The target is an N-acetyltransferase from Pseudomonadota.

Target sequence: MQIAQATSENARAVAEIHVAAWRAAYRSIVPDDYLASLSIERREAKWSECIAAGDPTLLAAKKAGVVQGWLSFGKCRDIGSHKSEAEVWAIYVSPTAWSTGVGHLLWLRAKELMLEKGFKSCSLWVFPQNERAIKFYRSIGFAHDGAAAKNFELGGVLLQEVRFVSQFCY

Starting nanobody, numbered sequentially along the chain: QVQLQESGGGLVQAGGSLRLSCAGSGRTSLIDSMAWFRQAPGKEREFVSSIRFPGGTTVYRDSVKGRFTIARDNAANAVYLQMNSLKPEDTAVYYCAARLFFTPKGYWGQGTQVTVSS

Folding the sequences together gives this model.
């Protein structure tokens, strides 16, 4: 398994995993018609923009040249955050590769890069109903930090996310 | 990164109209949807309306259906909320929010005050 920054050639695979992972992970959380309306082509175009801009950072995990998952991170986007705070903006693994350690490898590489860039901590936001993701985040050192849940509208329903944080020791 | 700035708030008599605008700047091409929320004194922030950029689907809180209209201005990277038949209970700070295509997490503006006098 090779972890490296995504290139423009990876944009389609990133988009395909994005749509597949949303449909698999968010069934019964996000409305079915919203999930059915997701467009791989639209996602590909937007990920191509991100890759060309180099912002946010996008890591791809490849097995024999096939993308298995990806992780995007950058500076924390929360209001009032410190410059030493990073954020995982998104992490998705192909549903066919769940529980194979791909997410853990992506996180280890992302954490290494965050440390090199001087980050002291990393946060992320997750649906509280997403038990698989929460179990994974706890296993790699994230904990719910008590920040107020954030509301948003998605597919005609009001949803909330909760924040998890990993402090980089020392 | 995306920054949002609301405008168009003010004081209006019951039955009147206001039009709120939310201008986005920065990486606005990544936005998947925009929404309006409001918060009255002593109350929780509540959903008002949203528009999804692909397809243009709109959603409204029941209490504003038929009175409020959300619309997108693609040329100006803006979303606006036309508020007609305003009532004193519509008095609140109105916040704009945007959500990016790859995450449910979004960005918030600073808010604009709407005051409806009886």
């Amino acid at each position: 398994m090779q972890i490296a920054q995504a290139t423009s050639e990876n944009a389609r695979a990133v988009a395909e995993i994005h749509v597949a992972a949303w449909r698999a992970a968010y069934r019964s959380i996000v409305p079915d018609d919203y999930l059915a309306s997701l467009s791989i082509e639209r996602r590909e175009a937007k990920w191509s923009e991100c890759i060309a801009a180099g912002d946010p950072t996008l890591l791809a995990a490849k097995k024999a040249g096939v993308v298995q998952g990806w992780l995007s991170f950058g500076k924390c986007r929360d209001i009032g955050s410190h410059k030493s705070e990073a954020e995982v903006w998104a992490i998705y693994v192909s549903p066919t590769a769940w529980s194979t350690g791909v997410g853990h490898l992506l996180w280890l590489r992302a954490k290494e890069l965050m440390l090199e860039k001087g980050f002291k901590s990393c946060s992320l936001w997750v649906f509280p109903q997403n038990e698989r993701a929460i179990k994974f985040y706890r296993s790699i050192g994230f904990a719910h930090d008590g920040a107020a849940a954030k509301n948003f509208e998605l597919g005609g329903v009001l949803l909330q996310e909760v924040r998890f944080v990993s402090q980089f020791c020392y | 990164q995306v920054q949002l700035q609301e405008s168009g708030g003010g004081l209006v008599q019951a039955g009147g109209s206001l039009r709120l605008s939310c201008a986005g700047s920065g990486r606005t091409s990544l936005i998947d949807s925009m929404a309006w929320f409001r918060q009255a004194p002593g109350k929780e922030r509540e959903f008002v309306s949203s528009i999804r950029f692909p397809g243009g689907t709109t959603v409204y809180r029941d209490s504003v259906k038929g009175r409020f209209t959300i619309a997108r201005d693609n040329a100006a990277n803006a979303v606006y909320l036309q508020m007609n038949s305003l009532k004193p209970e519509d008095t609140a700070v109105y916040y704009c929010a945007a959500r990016l295509f790859f995450t449910p997490k979004g960005y918030w503006g600073q808010g604009t005050q709407v005051t409806v006098s009886s």

All structures and outcomes here are model predictions, untested by experiment.

Consider F101→S, in the binder's CDR3. The phenylalanine lies against target H18, R43, K46, W47 and C50, and its backbone hydrogen-bonds to R43. Relative to the starting design, predicted affinity is sharply lowered. The mutant has no reliable docking position, probably because serine is too small and polar for this pocket.

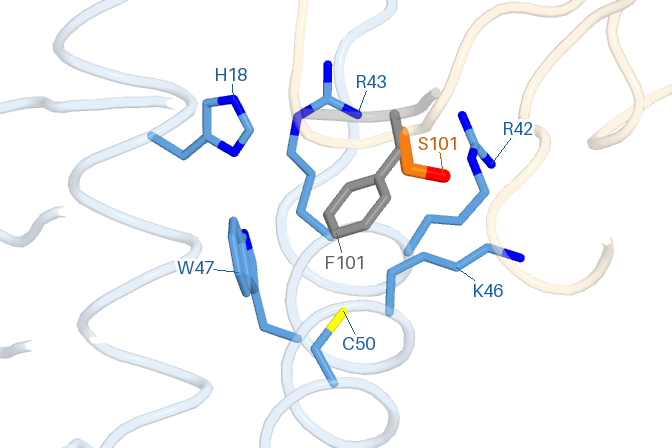
F101→S near target H18, R43, K46, W47 and C50, with the old side chain gray, the new one orange and target residues blue. Each close-up shows one of several predicted models, with close polar atoms joined by dashes; some don't hold up in repeat predictions, and the text doesn't count them.

The F101→Y mutant, also built from the starting design, adds a hydroxyl to the same ring. It is predicted to be much the weaker binder. Again no dependable pose emerges, suggesting that the pocket lacks room or a partner for the hydroxyl.

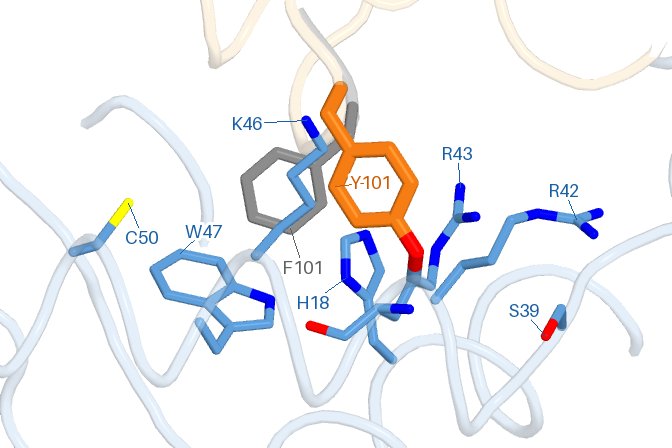
F101→Y near target H18, R43, K46 and W47.

For P54→D, replacing a CDR2 proline that rests on target R42, the model expects binding to hold. Aspartate keeps the contact but forms no salt bridge, which may explain the indifference. Proline stays.

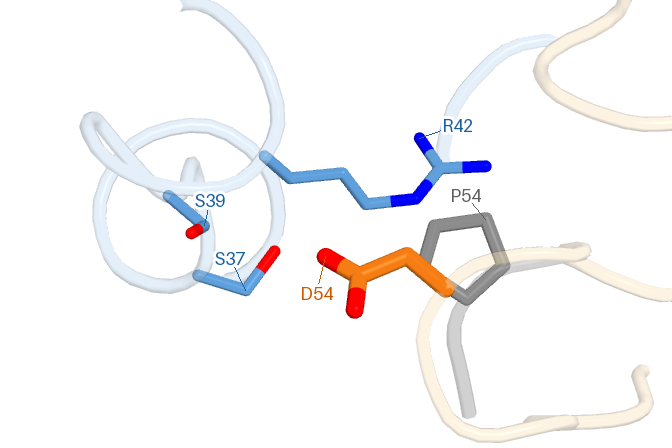
P54→D near target S37, S39 and R42.

The next mutant combines V59→P, L100→Y and F101→P. Binder V59 touches target G156, L100 grazes target R77, and F101 fills its pocket. This form is predicted to grip far less tightly, and cannot be placed with confidence. Losing the ring is a plausible cause, though the replacements are not separated.

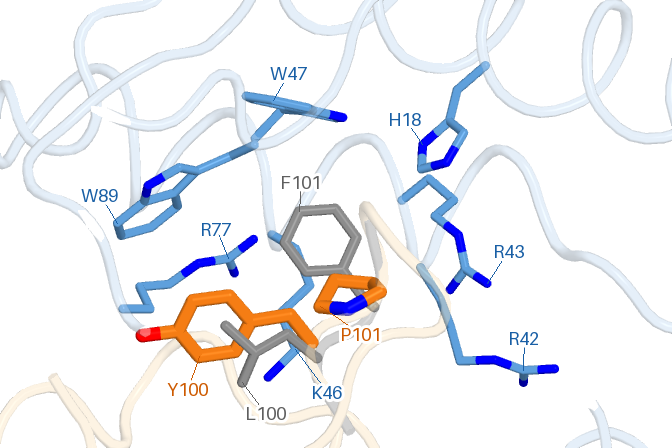
F101→P and L100→Y near target R43, K46, W47, R77 and W89.

K105→G removes a CDR3 lysine that lies on target W125 and forms salt bridges with D78 and E87, close to the like-charged R77. The computed result is a gain in binding. The glycine backbone hydrogen-bonds to target E161, and binder G106 bonds to target K150. Relief of repulsion and a freer backbone may outweigh the lost salt bridges. This mutant becomes the running best.

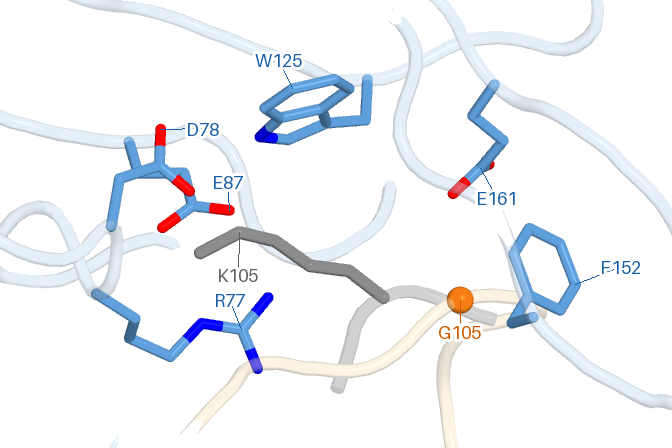
K105→G near target R77, D78, E87, W125 and E161.

Consider P54→E, F101→E and P104→V together. Binder P54 meets target R42, F101 occupies its pocket, and P104 contacts target W22, Y26, F127, F152 and E161. Predicted affinity is lowered. Binder E54 forms a salt bridge with R42, while V104 reaches target W125 and makes backbone hydrogen bonds to R77 and W89. Binder E101, however, gives up the ring's packing and touches target Y34, a loss that may outweigh those additions.

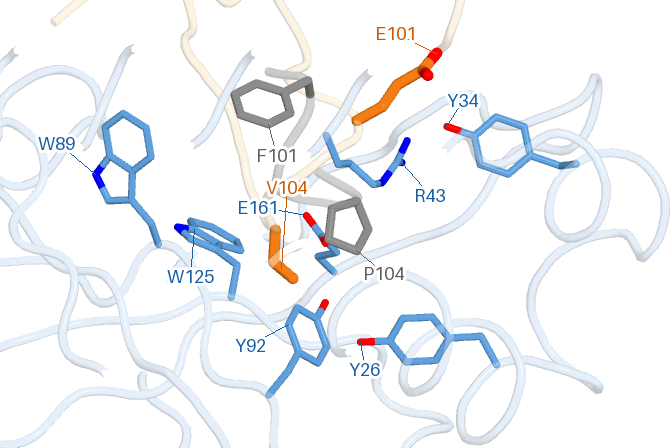
P104→V and F101→E near target Y34, R43, W89 and W125, with the old binder overlaid on the new pose.

The R27→D mutant reverses a CDR1 charge that, in the running best, pairs with target E49 and D55. It is predicted to be a far weaker binder. Aspartate finds no lasting partner, and neighboring binder residues S29 and L30 lose contacts with target E49 and C50. The acidic patch probably repels it.

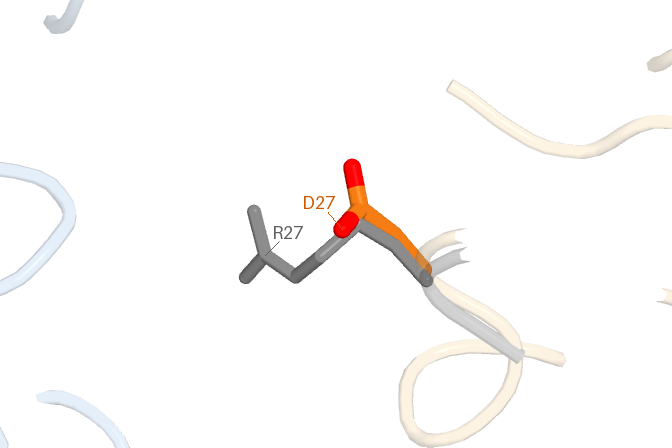
R27→D, with the old binder overlaid on the new pose and no target residue near enough to draw.

R27→N, S29→E and R99→M come together. Binder R27 pairs with that acidic patch, S29 hydrogen-bonds to target K46 and E49, and R99 touches target Y34 and L154. The model expects binding to fall steeply. The nanobody docks differently, with N27 and E29 disengaged and M99 against target R42, A45 and K46. Loss of the CDR1 attachments may contribute, but no replacement is isolated.

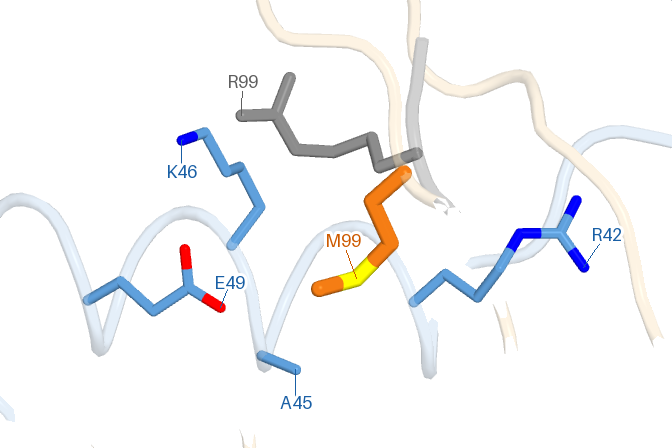
R99→M near target R42, A45, K46 and E49, with the old binder overlaid on the new pose.

F101→N puts an amide in place of the ring beside target H18 and W47. This form is predicted to grip much less tightly. The pose shifts, and asparagine retains only target K46, consistent with a pocket that needs a large nonpolar occupant.

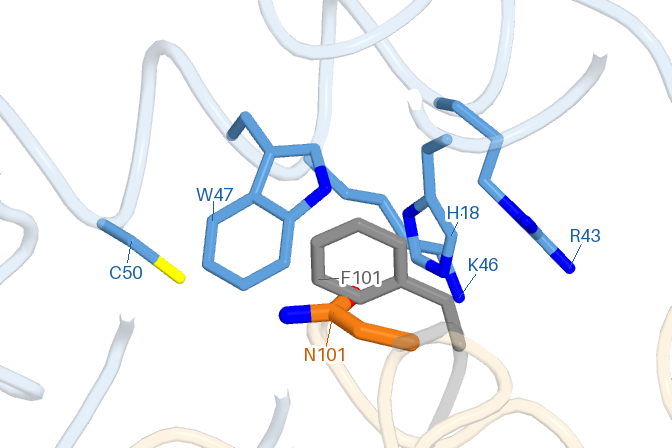
F101→N near target H18, R43, K46, W47 and C50.

Binding is next examined for P104→Q, replacing the proline among target W22, Y26, F127 and F152. The prediction is a gain over the running best. Glutamine hydrogen-bonds to target Y26 and lies against W125, F127 and E161, while its backbone bonds to R77 and W89. Unlike proline, it has a backbone NH to donate, which may help seat the loop. The replacement is kept.

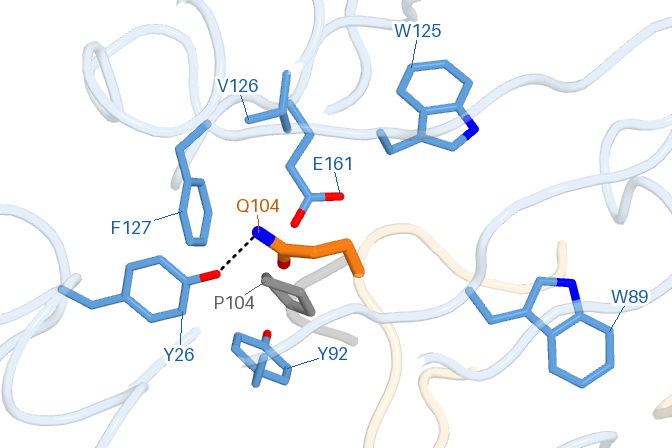
P104→Q near target Y26, W89, W125, F127 and E161, with the old binder overlaid on the new pose.

Consider Q104→S, shortening the side chain that now reaches target Y26, W125 and F127. Predicted affinity is greatly lowered. Serine touches target F152 and hydrogen-bonds to E161, but the backbone bonds to R77 and W89 disappear. A free NH is apparently insufficient without enough side chain to fill the site.

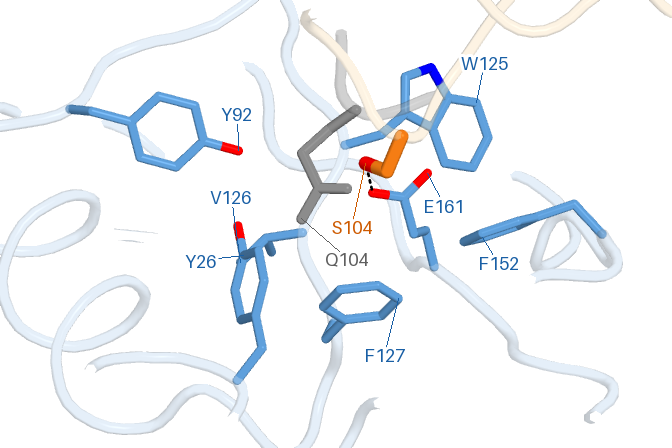
Q104→S near target Y26, W125, F127, F152 and E161.

A mutant with I31→V, Q104→L and Y107→N is built from the running best. Binder I31 has no persistent contact, Q104 sits by target Y26, W125 and F127, and Y107 leans on target R77. It is predicted to be the stronger binder. Binder V31 remains disengaged, L104 nestles against target W125, V126, F127 and E161 while keeping the backbone bond to R77, and N107 adds a hydrogen bond to R77. Nonpolar packing and the added bond could both help. All three replacements carry forward, with credit unassigned.

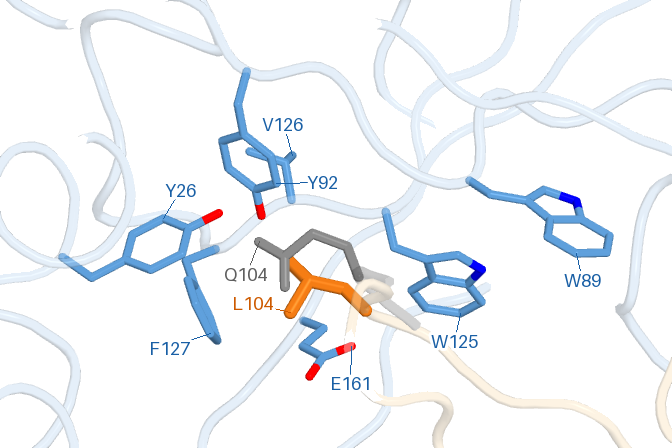
Q104→L near target W125, V126, F127 and E161, with the old binder overlaid on the new pose.

For L104→F, enlarging the residue against target W125, V126 and F127, the model expects binding to fall markedly. The ring settles toward target W22, Y26, F152 and L154, losing W125, V126 and the bond to R77. Binder framework residue R45 also leaves target I79 and K150. The ring may be too bulky to sit where leucine does.

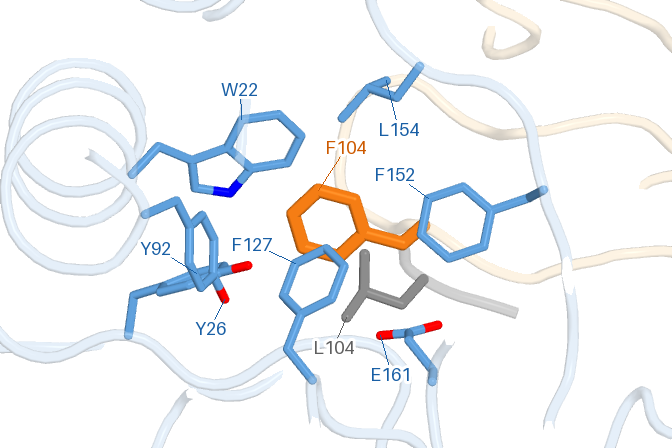
L104→F near target W22, Y26, F127, F152 and L154.

Another mutant carries P54→D, R99→F and G105→L. Binder P54 only brushes target R42, R99 touches target F152 and pairs with E161, and the G105 backbone also bonds to E161. This form is predicted to grip far less tightly. Binder D54 gains a salt bridge to R42, F99 keeps F152, and L105 meets target W125 and K150, but both links to E161 vanish. Since P54→D was neutral earlier, the CDR3 replacements are the likelier cause.

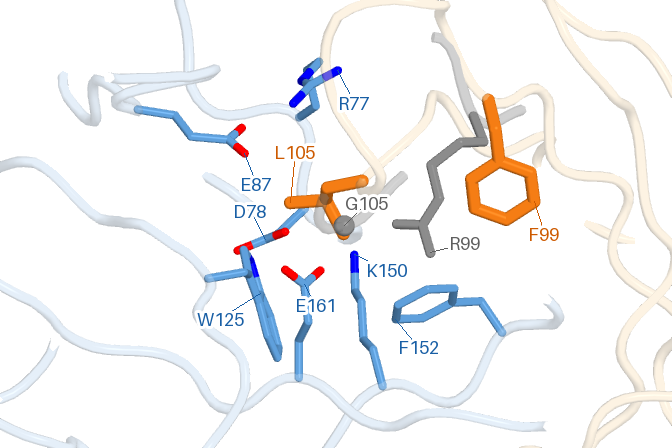
G105→L and R99→F near target W125, K150, F152 and E161.

T103→E replaces a binder threonine that hydrogen-bonds to target R77 and lies against R77 and W89. The computed result is a large loss of binding relative to the running best. Glutamate forms a salt bridge with R77 but abandons W89, and binder R45 loses target I79 and K150. Compact fit seems to matter more here than charge pairing.

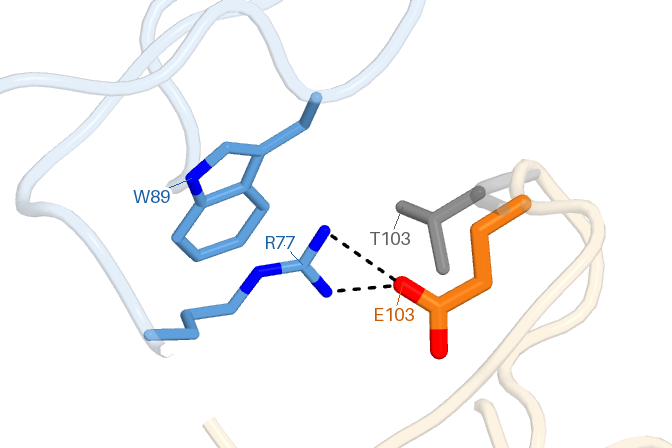
T103→E near target R77 and W89.

The best design overall carries I31→V, P104→L, K105→G and Y107→N, and is predicted to bind far better than the start, with a confidently modelled interface.

Final sequence: QVQLQESGGGLVQAGGSLRLSCAGSGRTSLVDSMAWFRQAPGKEREFVSSIRFPGGTTVYRDSVKGRFTIARDNAANAVYLQMNSLKPEDTAVYYCAARLFFTLGGNWGQGTQVTVSS

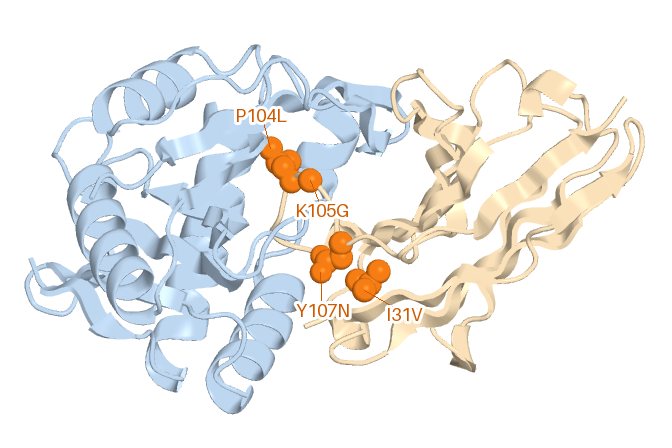
The final complex, with the target pale blue, the binder pale orange and side chains that differ from the start as orange spheres.

The predictions favor an interface carried by the binder's CDR3 and supported by CDR1. They favor phenylalanine at binder position 101, in the pocket of target H18, R43, K46, W47 and C50, and arginine at 27, facing target E49 and D55. Position 104 suits a medium-sized side chain, leucine or glutamine, against target W125 and F127. Threonine at 103 fits against target R77 and W89, and glycine at 105 brings the backbone to target E161. Arginine at 99 and asparagine at 107 supply polar partners for E161 and R77, although neither is tested alone.

The predictions disfavor polar replacements at 101, even tyrosine, acidic residues at 27 or 103, and serine or phenylalanine at 104. An added salt bridge offers no predicted benefit in these mutants when it comes with the loss of close packing or backbone hydrogen bonds.